Mutating a nanobody against a DUF1883 protein

Our target is a DUF1883 domain-containing protein from Morganellaceae.

The target sequence: MPSVSHVLTREYLESETTLSITCSHQTNVLVMDDENYAAFKNDEPYDWIGGFSSVFPVRITVSTPGYWNIVFSLPDTLSSSEFDYVINKR

The starting nanobody, our binder, numbered sequentially rather than by an antibody scheme: QVQLQESGGGLVQAGGSLRLTCALSERNDSIKMLGWFRQPPGKEREFVASLYVSTGRPHYTDSVKGRFTISRDNAENTLYLQMNSLKTEDTAVYYCAAGLKIGPLNPLEVDYWGQGTQVTVSS

Computed backbone of the complex, before any changes:
């Protein structure tokens, strides 16, 4: 299975939507389109919005409408079953 | 093992410019990401900018987009941060960082840190 542990949710977002994201653990909170998510999975260079956060909620705004991948990149020591999050759109 | 040394910090007036330099002590082909963090007074270290070593493609935190430029001179094994239109909010100790994994530089998973250089922006 994949060498990179992550949790994914894919959402259609309107232009200028702000995500308010709270996580159970400090982690990378990344937002990317499908092309970049494919590159992420292939361990190839990709672009993202967001980054590492230890303070929540994190606010991330997308400026282009469409489907976006919200990726929580987890450390090797944390199972996806132990990770929880809440996303609010605004 | 590679060591990172920042220079170019100092006191500058708001609206001014400053260029930070990070010298890497040796080439390390396993380094995939280079970047800059900063620690404002009384705050946690925060991401500023990074680039992919392979492509030079940069990423910036929102508050510096359009004002800061990250770049690299591979021949001189040197990373730069050009800071224009400086604001008092940019006052911080700036750290050079290197990572062995592709993707965002995570401050808990940065593989090599510099010692830091102080940037103070006065009004």
């Amino acid at each position: 299975m994949p060498s990179v542990s992550h949790v994914l949710t894919r959402e259609y977002l309107e232009s200028e939507t702000t995500l308010s994201i709270t996580c159970s653990h400090q982690t990378n909170v990344l937002v990317m389109d499908d092309e970049n998510y494919a590159a992420f999975k292939n361990d190839e260079p990709y672009d993202w919005i967001g980054g590492f956060s230890s303070v929540f909620p994190v606010r991330i705004t997308v400026s282009t409408p469409g489907y976006w991948n919200i990726v929580f990149s987890l450390p090797d020591t944390l199972s996806s079953s132990e990770f929880d999050y809440v996303i609010n759109k605004r | 093992q590679v060591q990172l040394q920042e220079s170019g910090g100092g006191l500058v007036q708001a609206g001014g410019s400053l260029r930070l330099t990070c010298a890497l002590s040796e080439r390390n082909d396993s380094i995939k990401m280079l970047g800059w963090f900063r620690q404002p007074p009384g705050k946690e270290r925060e991401f500023v900018a990074s680039l992919y070593v392979s492509t030079g493609r940069p990423h910036y935190t929102d508050s510096v987009k359009g004002r800061f430029t990250i770049s690299r001179d591979n021949a001189e094994n040197t990373l730069y941060l050009q800071m224009n239109s400086l604001k008092t909010e940019d006052t911080a100790v700036y750290y050079c960082a290197a990572g062995l994994k592709i993707g965002p530089l995570n401050p808990l998973e940065v593989d090599y840190w510099g010692q830091g250089t102080q940037v103070t922006v006065s009004s």

None of these binders has been made or tested, and every structure and binding effect here is a prediction.

We begin with L100F and L105I, both in the binder's CDR3 loop, and the pair is predicted to improve binding. Position 100 has no steady contact before or after, and Ile105 only grazes the target's Asn28 and Phe52. Nearby, the backbone of the binder's Pro104 gains a hydrogen bond to Asn28, while its Tyr52 and Ile102 lose packing on the target's Tyr46 and Pro45, respectively. The benefit may be indirect, through loop shape, and we cannot credit either mutation alone. This design becomes the incumbent, the best so far, on which we build.

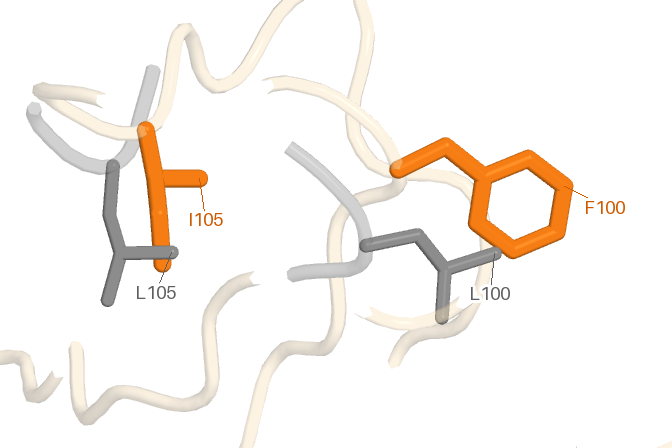
L100F and L105I, with old side chains gray and new ones orange; target residues, blue in these close-ups, are too distant to appear here. Here and below, any dashes link polar atoms that lie close in one sampled model; only those that persist from model to model count as bonds in the text.

Round two tries G103I and E109V in CDR3, and scores far below the incumbent. Gly103 lay lightly against the target's Tyr46 and Trp48, while Glu109 packed on Pro75 and hydrogen-bonded to the Asp76 backbone. The variant has no reliable binding pose, so we cannot tell which change is responsible.

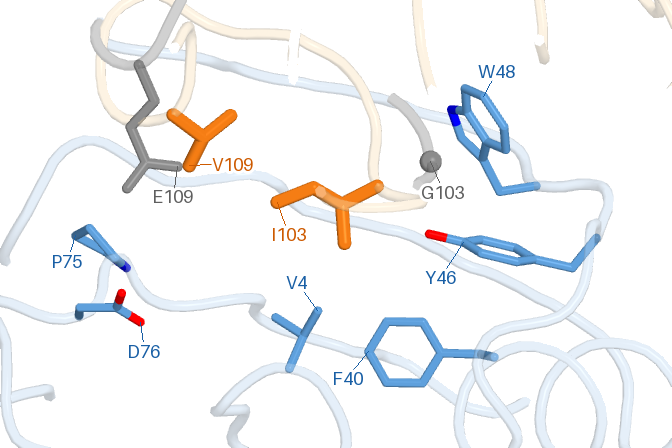
G103I and E109V, with the target's Tyr46, Trp48, Pro75 and Asp76.

Next come T55R in CDR2 and I102L in CDR3, which leave predicted binding about the same. Arginine, like threonine, only brushes the target's Pro45. Leu102 extends its packing from Asp43 to Glu44 and Pro45, but the wider contact brings no evident reward. We keep the incumbent.

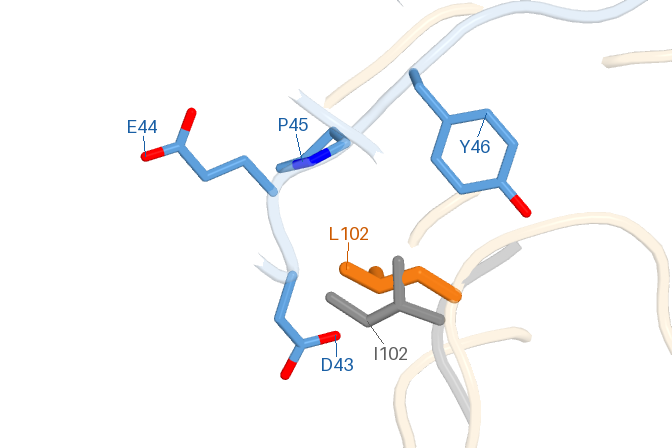
I102L beside target residues Asp43 through Tyr46.

R57K, in CDR2, scores level with the incumbent. Lysine keeps the positive charge and the salt bridge to the target's Asp47, and also packs against it, while the binder's His59 loses its hydrogen bond there. The two basic residues look interchangeable, and arginine stays.

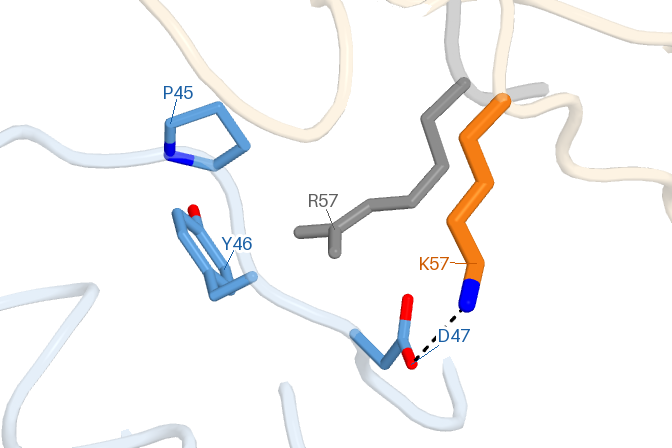
R57K with the target's Pro45, Tyr46 and Asp47.

With S54M in CDR2 and P107L in CDR3, we get what is expected to be a much weaker binder. Ser54 hardly reached the target's Pro45, and Pro107 rested on its Phe52. No dependable pose emerges. Added bulk or the loss of proline's stiffness could be at fault, but the pair cannot separate them.

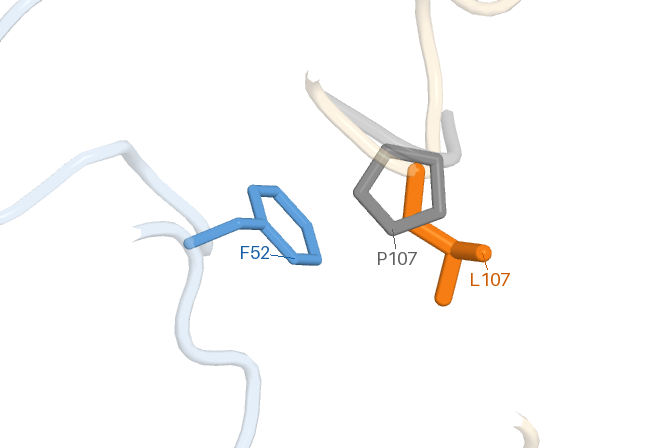
P107L beside the target's Phe52.

Round six, K101M in CDR3, is predicted to impair binding. Lys101 formed a salt bridge with the target's Asp76, whereas methionine, similar in length but uncharged, packs on Val4 instead. An unfavorable closeness between the binder's Glu109 and Asp76 also disappears, yet that apparently fails to repay the lost charge pair.

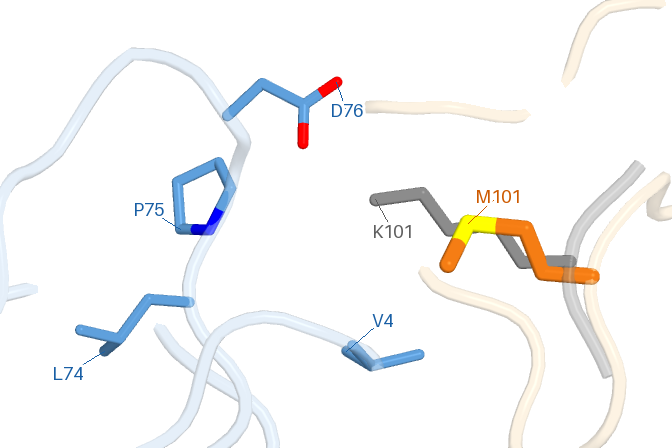
K101M with the target's Val4, Pro75 and Asp76.

Back in CDR2, H59W makes no real difference to predicted binding. Histidine hydrogen-bonded to the target's Asp47 and the backbone of Tyr46, and packed on Asp47 and Trp48. Tryptophan keeps only the Trp48 packing. Small shifts in CDR3 contacts may compensate, and we stay with histidine.

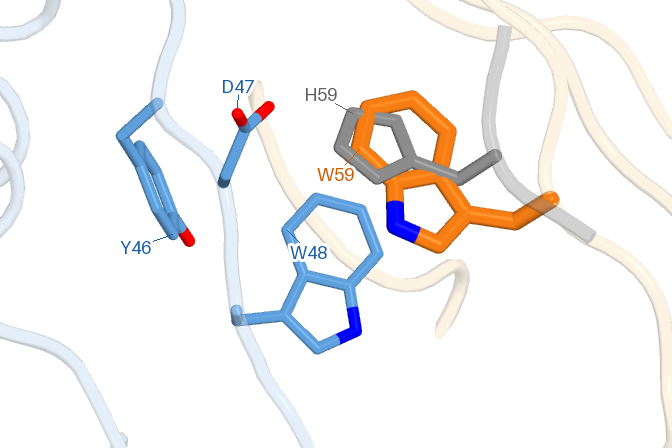
H59W with the target's Tyr46, Asp47 and Trp48.

Now take I102V, which is expected to give a stronger binder. Isoleucine packed on the target's Asp43. Valine, one carbon smaller, touches both Asp43 and Tyr46, and the binder's Tyr52 regains its own packing on Tyr46. Perhaps the shorter side chain lets the loops settle more comfortably. This is our new incumbent.

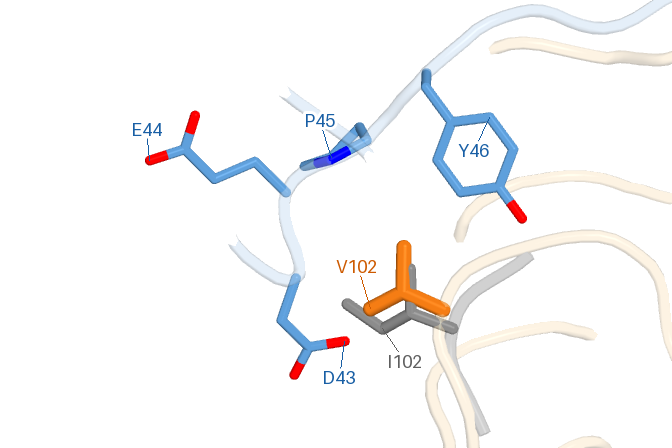
I102V beside target residues Asp43 through Tyr46.

E109N scores below that design. Removing a negative charge near the target's Asp76 sounds helpful, but glutamate also supplied a hydrogen bond to that residue's backbone and packing on Pro75. Asparagine gives up both and just skims Asn28. The binder's Asn106 gains a hydrogen bond to Asn28 and Leu108 reaches the target's Gln26, but the Pro104 backbone loses its bond to Asn28. In this setting the trade seems a poor one.

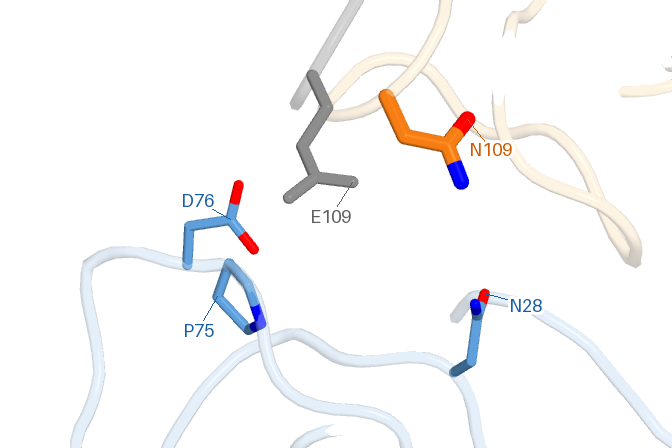
E109N with the target's Asn28, Pro75 and Asp76.

Round ten combines Y52L in CDR2 with P104V in CDR3, and predicted binding is severely impaired. The binder's Tyr52 packed on the target's Pro45, Tyr46 and Trp48 and hydrogen-bonded to the Tyr46 backbone, which a leucine side chain cannot do. Pro104 lay against Asn28, Leu30, Tyr46 and Trp48. With two well-connected residues changed together, no credible pose remains.

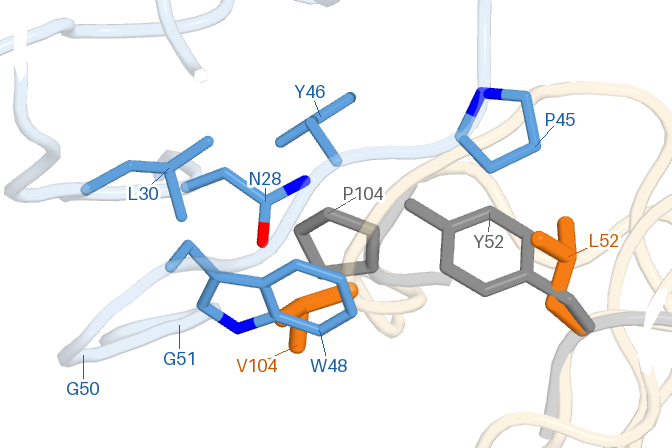
Y52L and P104V, overlaid on the earlier design's pose, with target residues including Leu30, Pro45, Tyr46 and Trp48.

P104A on its own is expected to make a far weaker binder. Alanine still packs on the target's Leu30 and Trp48, but no longer on Asn28 or Tyr46, and its backbone hydrogen bond moves from Asn28 to Tyr46. Farther along, the binder's Leu108 leaves the target's Phe52 and Glu109 leaves Pro75. This suggests that, in this sequence, proline helps hold the rest of the loop in place.

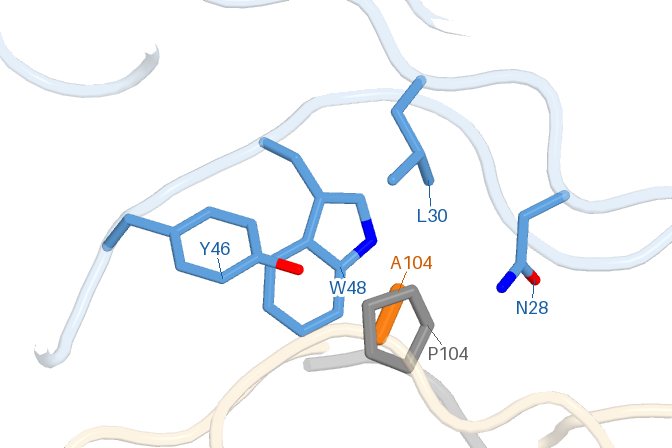
P104A with the target's Asn28, Leu30, Tyr46 and Trp48.

Then we have G103A, which scores far below the incumbent. Glycine made only glancing contact with the target's Tyr46 and Trp48, yet one added methyl group leaves no trustworthy pose. There may be no room for a side chain, or the loop may need backbone angles that glycine adopts most easily. Either would also fit round two.

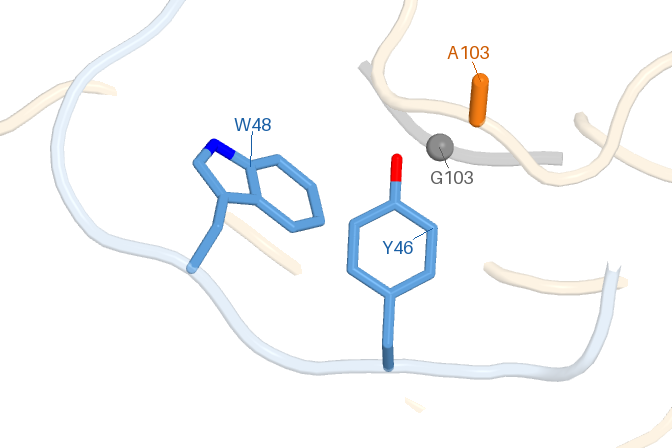
G103A beside the target's Tyr46 and Trp48.

Two CDR2 mutations, S50D and R57D, leave the prediction essentially unchanged. Position 50 still only grazes the target's Trp48. Asp57 gives up the salt bridge with Asp47 and finds no steady partner, and the binder's Tyr52 loses its packing on Tyr46. So that salt bridge appears dispensable, at least in this combination. Neither mutation is kept.

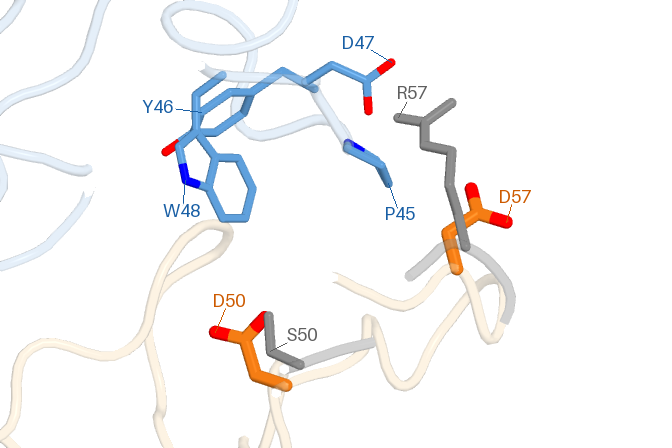
S50D and R57D with target residues Pro45 through Trp48.

Round fourteen brings R57A, N106D and L108F, together predicted to impair binding. Ala57 loses the salt bridge to the target's Asp47, Asp106 stays on Phe52, and Phe108 adds Gln26 to its Phe52 contact. As in rounds nine and eleven, the backbone bond from position 104 to the target's Asn28 is lost. That may matter, though no single mutation can be blamed.

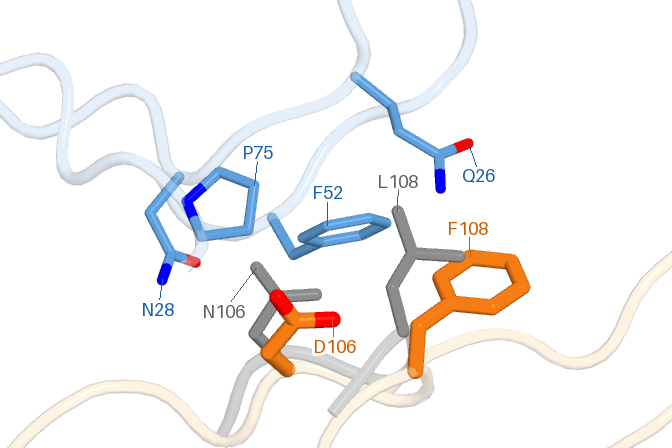
N106D and L108F with the target's Gln26, Asn28, Phe52 and Pro75.

Now S30N, in CDR1, joins P104A and E109N, and the trio scores above the incumbent. Remember that two of these were each predicted to be harmful alone. Here the backbone of Ala104 hydrogen-bonds to both the target's Asn28 and Tyr46, and the residue still packs on Leu30 and Trp48. Asn109 again gives up Pro75 and Asp76, while the binder's Asn106 bonds to Asn28 and Leu108 reaches Gln26. His59 gains a bond to the target's Trp48 backbone, although Val102 loses Tyr46.

The two CDR3 changes plausibly allow a loop arrangement that neither reaches alone. Position 30 makes no steady contact before or after, but we cannot exclude an indirect role. All three mutations go into the new incumbent.

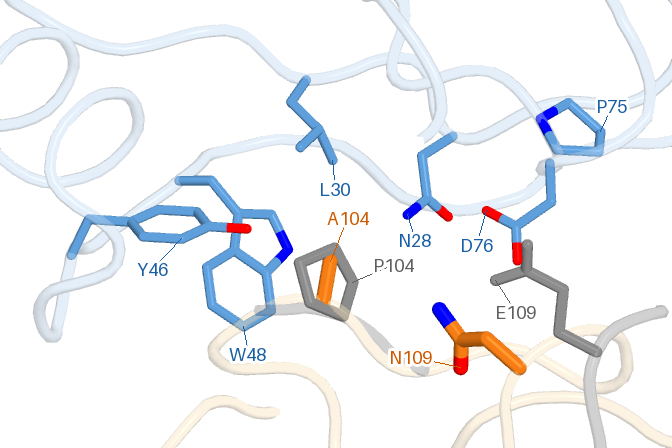
P104A and E109N with target residues including Asn28, Leu30, Tyr46 and Trp48.

S50R with G103N is expected to be a much weaker binder. Both original residues were small and only brushed the target, Ser50 at Trp48 and Gly103 at Tyr46 and Trp48. The pose becomes unreliable. That fits a need for glycine at 103, though the bulky arginine could contribute.

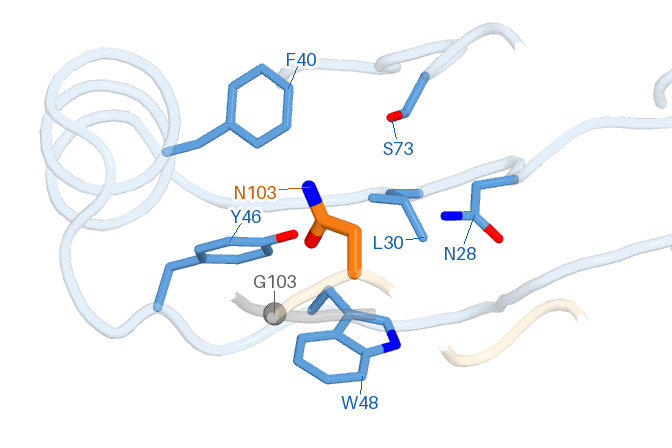
G103N, overlaid on the earlier design's pose, with target residues including Leu30, Tyr46 and Trp48.

In round seventeen, P107E scores about even with the incumbent. Proline packed on the target's Phe52, glutamate makes no steady contact, and the binder's His59 loses its bond to the Trp48 backbone. The contacts do not explain why this costs so little. Proline stays, though it seems not to be essential.

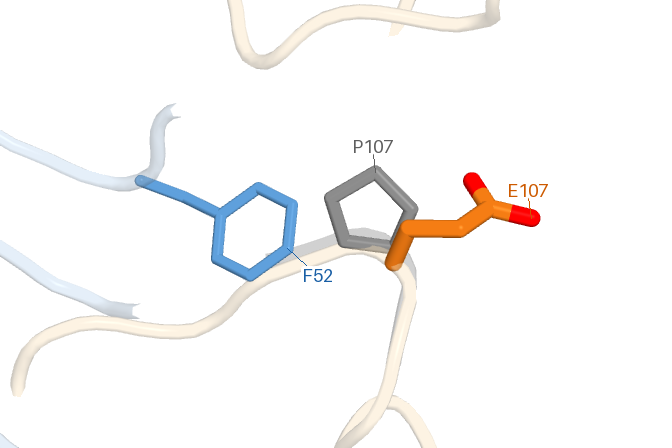
P107E beside the target's Phe52.

H59L, G103V and N106L together are predicted to impair binding greatly. The leucines cannot make the side-chain hydrogen bonds that His59 offered the target's Trp48 and Asn106 offered Asn28, and valine puts a branched side chain at 103. No convincing pose is found. Losing the glycine might be enough, but the effects are entangled.

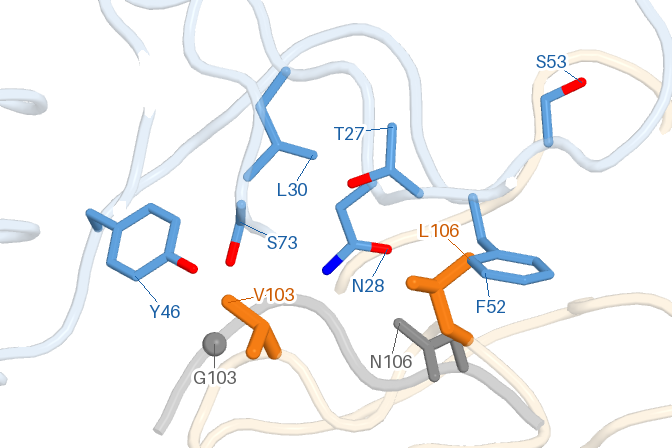
G103V and N106L, overlaid on the earlier design's pose, with target residues including Asn28, Tyr46 and Phe52.

V102I with N109R scores far below the incumbent. Ile102 adds the target's Pro45 to its contacts with Asp43 and Glu44, and Arg109 forms a salt bridge with Asp76. Meanwhile the binder loses the hydrogen bonds from His59 to the Trp48 backbone and from Asn106 to Asn28. The new contacts may come at the price of the overall fit, and reversing round eight could account for part of the drop.

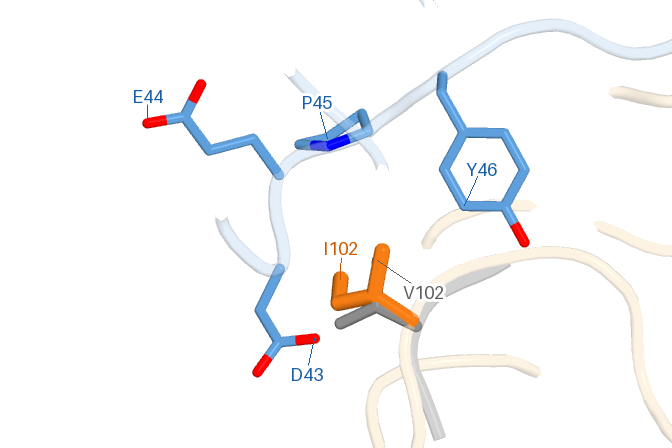
V102I beside target residues Asp43 through Tyr46.

The best design, then, is the one from round fifteen, carrying S30N, L100F, I102V, P104A, L105I and E109N. Its interface is confidently modelled, and it is expected to be a far stronger binder than the starting nanobody.

Its sequence: QVQLQESGGGLVQAGGSLRLTCALSERNDNIKMLGWFRQPPGKEREFVASLYVSTGRPHYTDSVKGRFTISRDNAENTLYLQMNSLKTEDTAVYYCAAGFKVGAINPLNVDYWGQGTQVTVSS

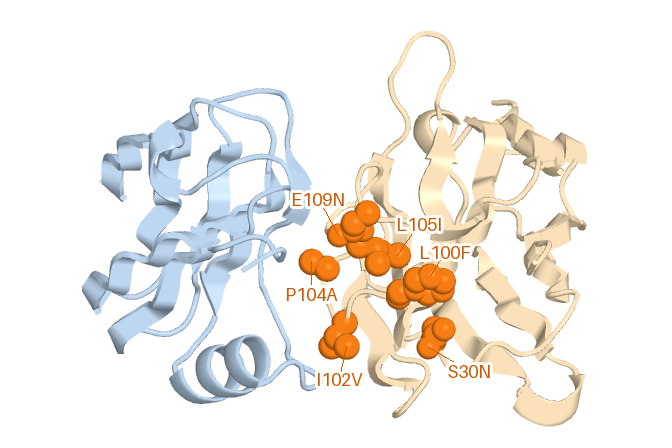
The final complex, target in pale blue and binder in pale orange, with side chains that differ from the start as orange spheres.

So what does this target want? The predictions favor covering its stretch from Asp43 to Trp48 and the neighboring strand residues Asn28, Leu30 and Phe52. From CDR2, the binder's Tyr52 supplies an aromatic ring against Pro45, Tyr46 and Trp48, plus a bond to the Tyr46 backbone. Position 59 meets Trp48 with a ring, either histidine or tryptophan. Arg57 pairs with Asp47, but appears replaceable.

In CDR3, the predictions favor lysine over methionine at 101, compact valine at 102 and, most consistently, glycine at 103. Position 104 suits a small residue that packs on the target's Leu30 and Trp48 while its backbone bonds to Asn28. Alanine is favored there only in company with Asn109 and Asn30 on the binder. Beyond it, polar Asn106 bonds to the target's Asn28, and hydrophobic Leu108 covers Gln26, Phe52 and Pro75.

The predictions argue against any of the side chains tried at 103, against changes that break the hydrogen bonds to the target's Asn28, and against assuming that an extra contact or salt bridge must help. Positions 104 and 109 are best judged together, in the context of the whole loop.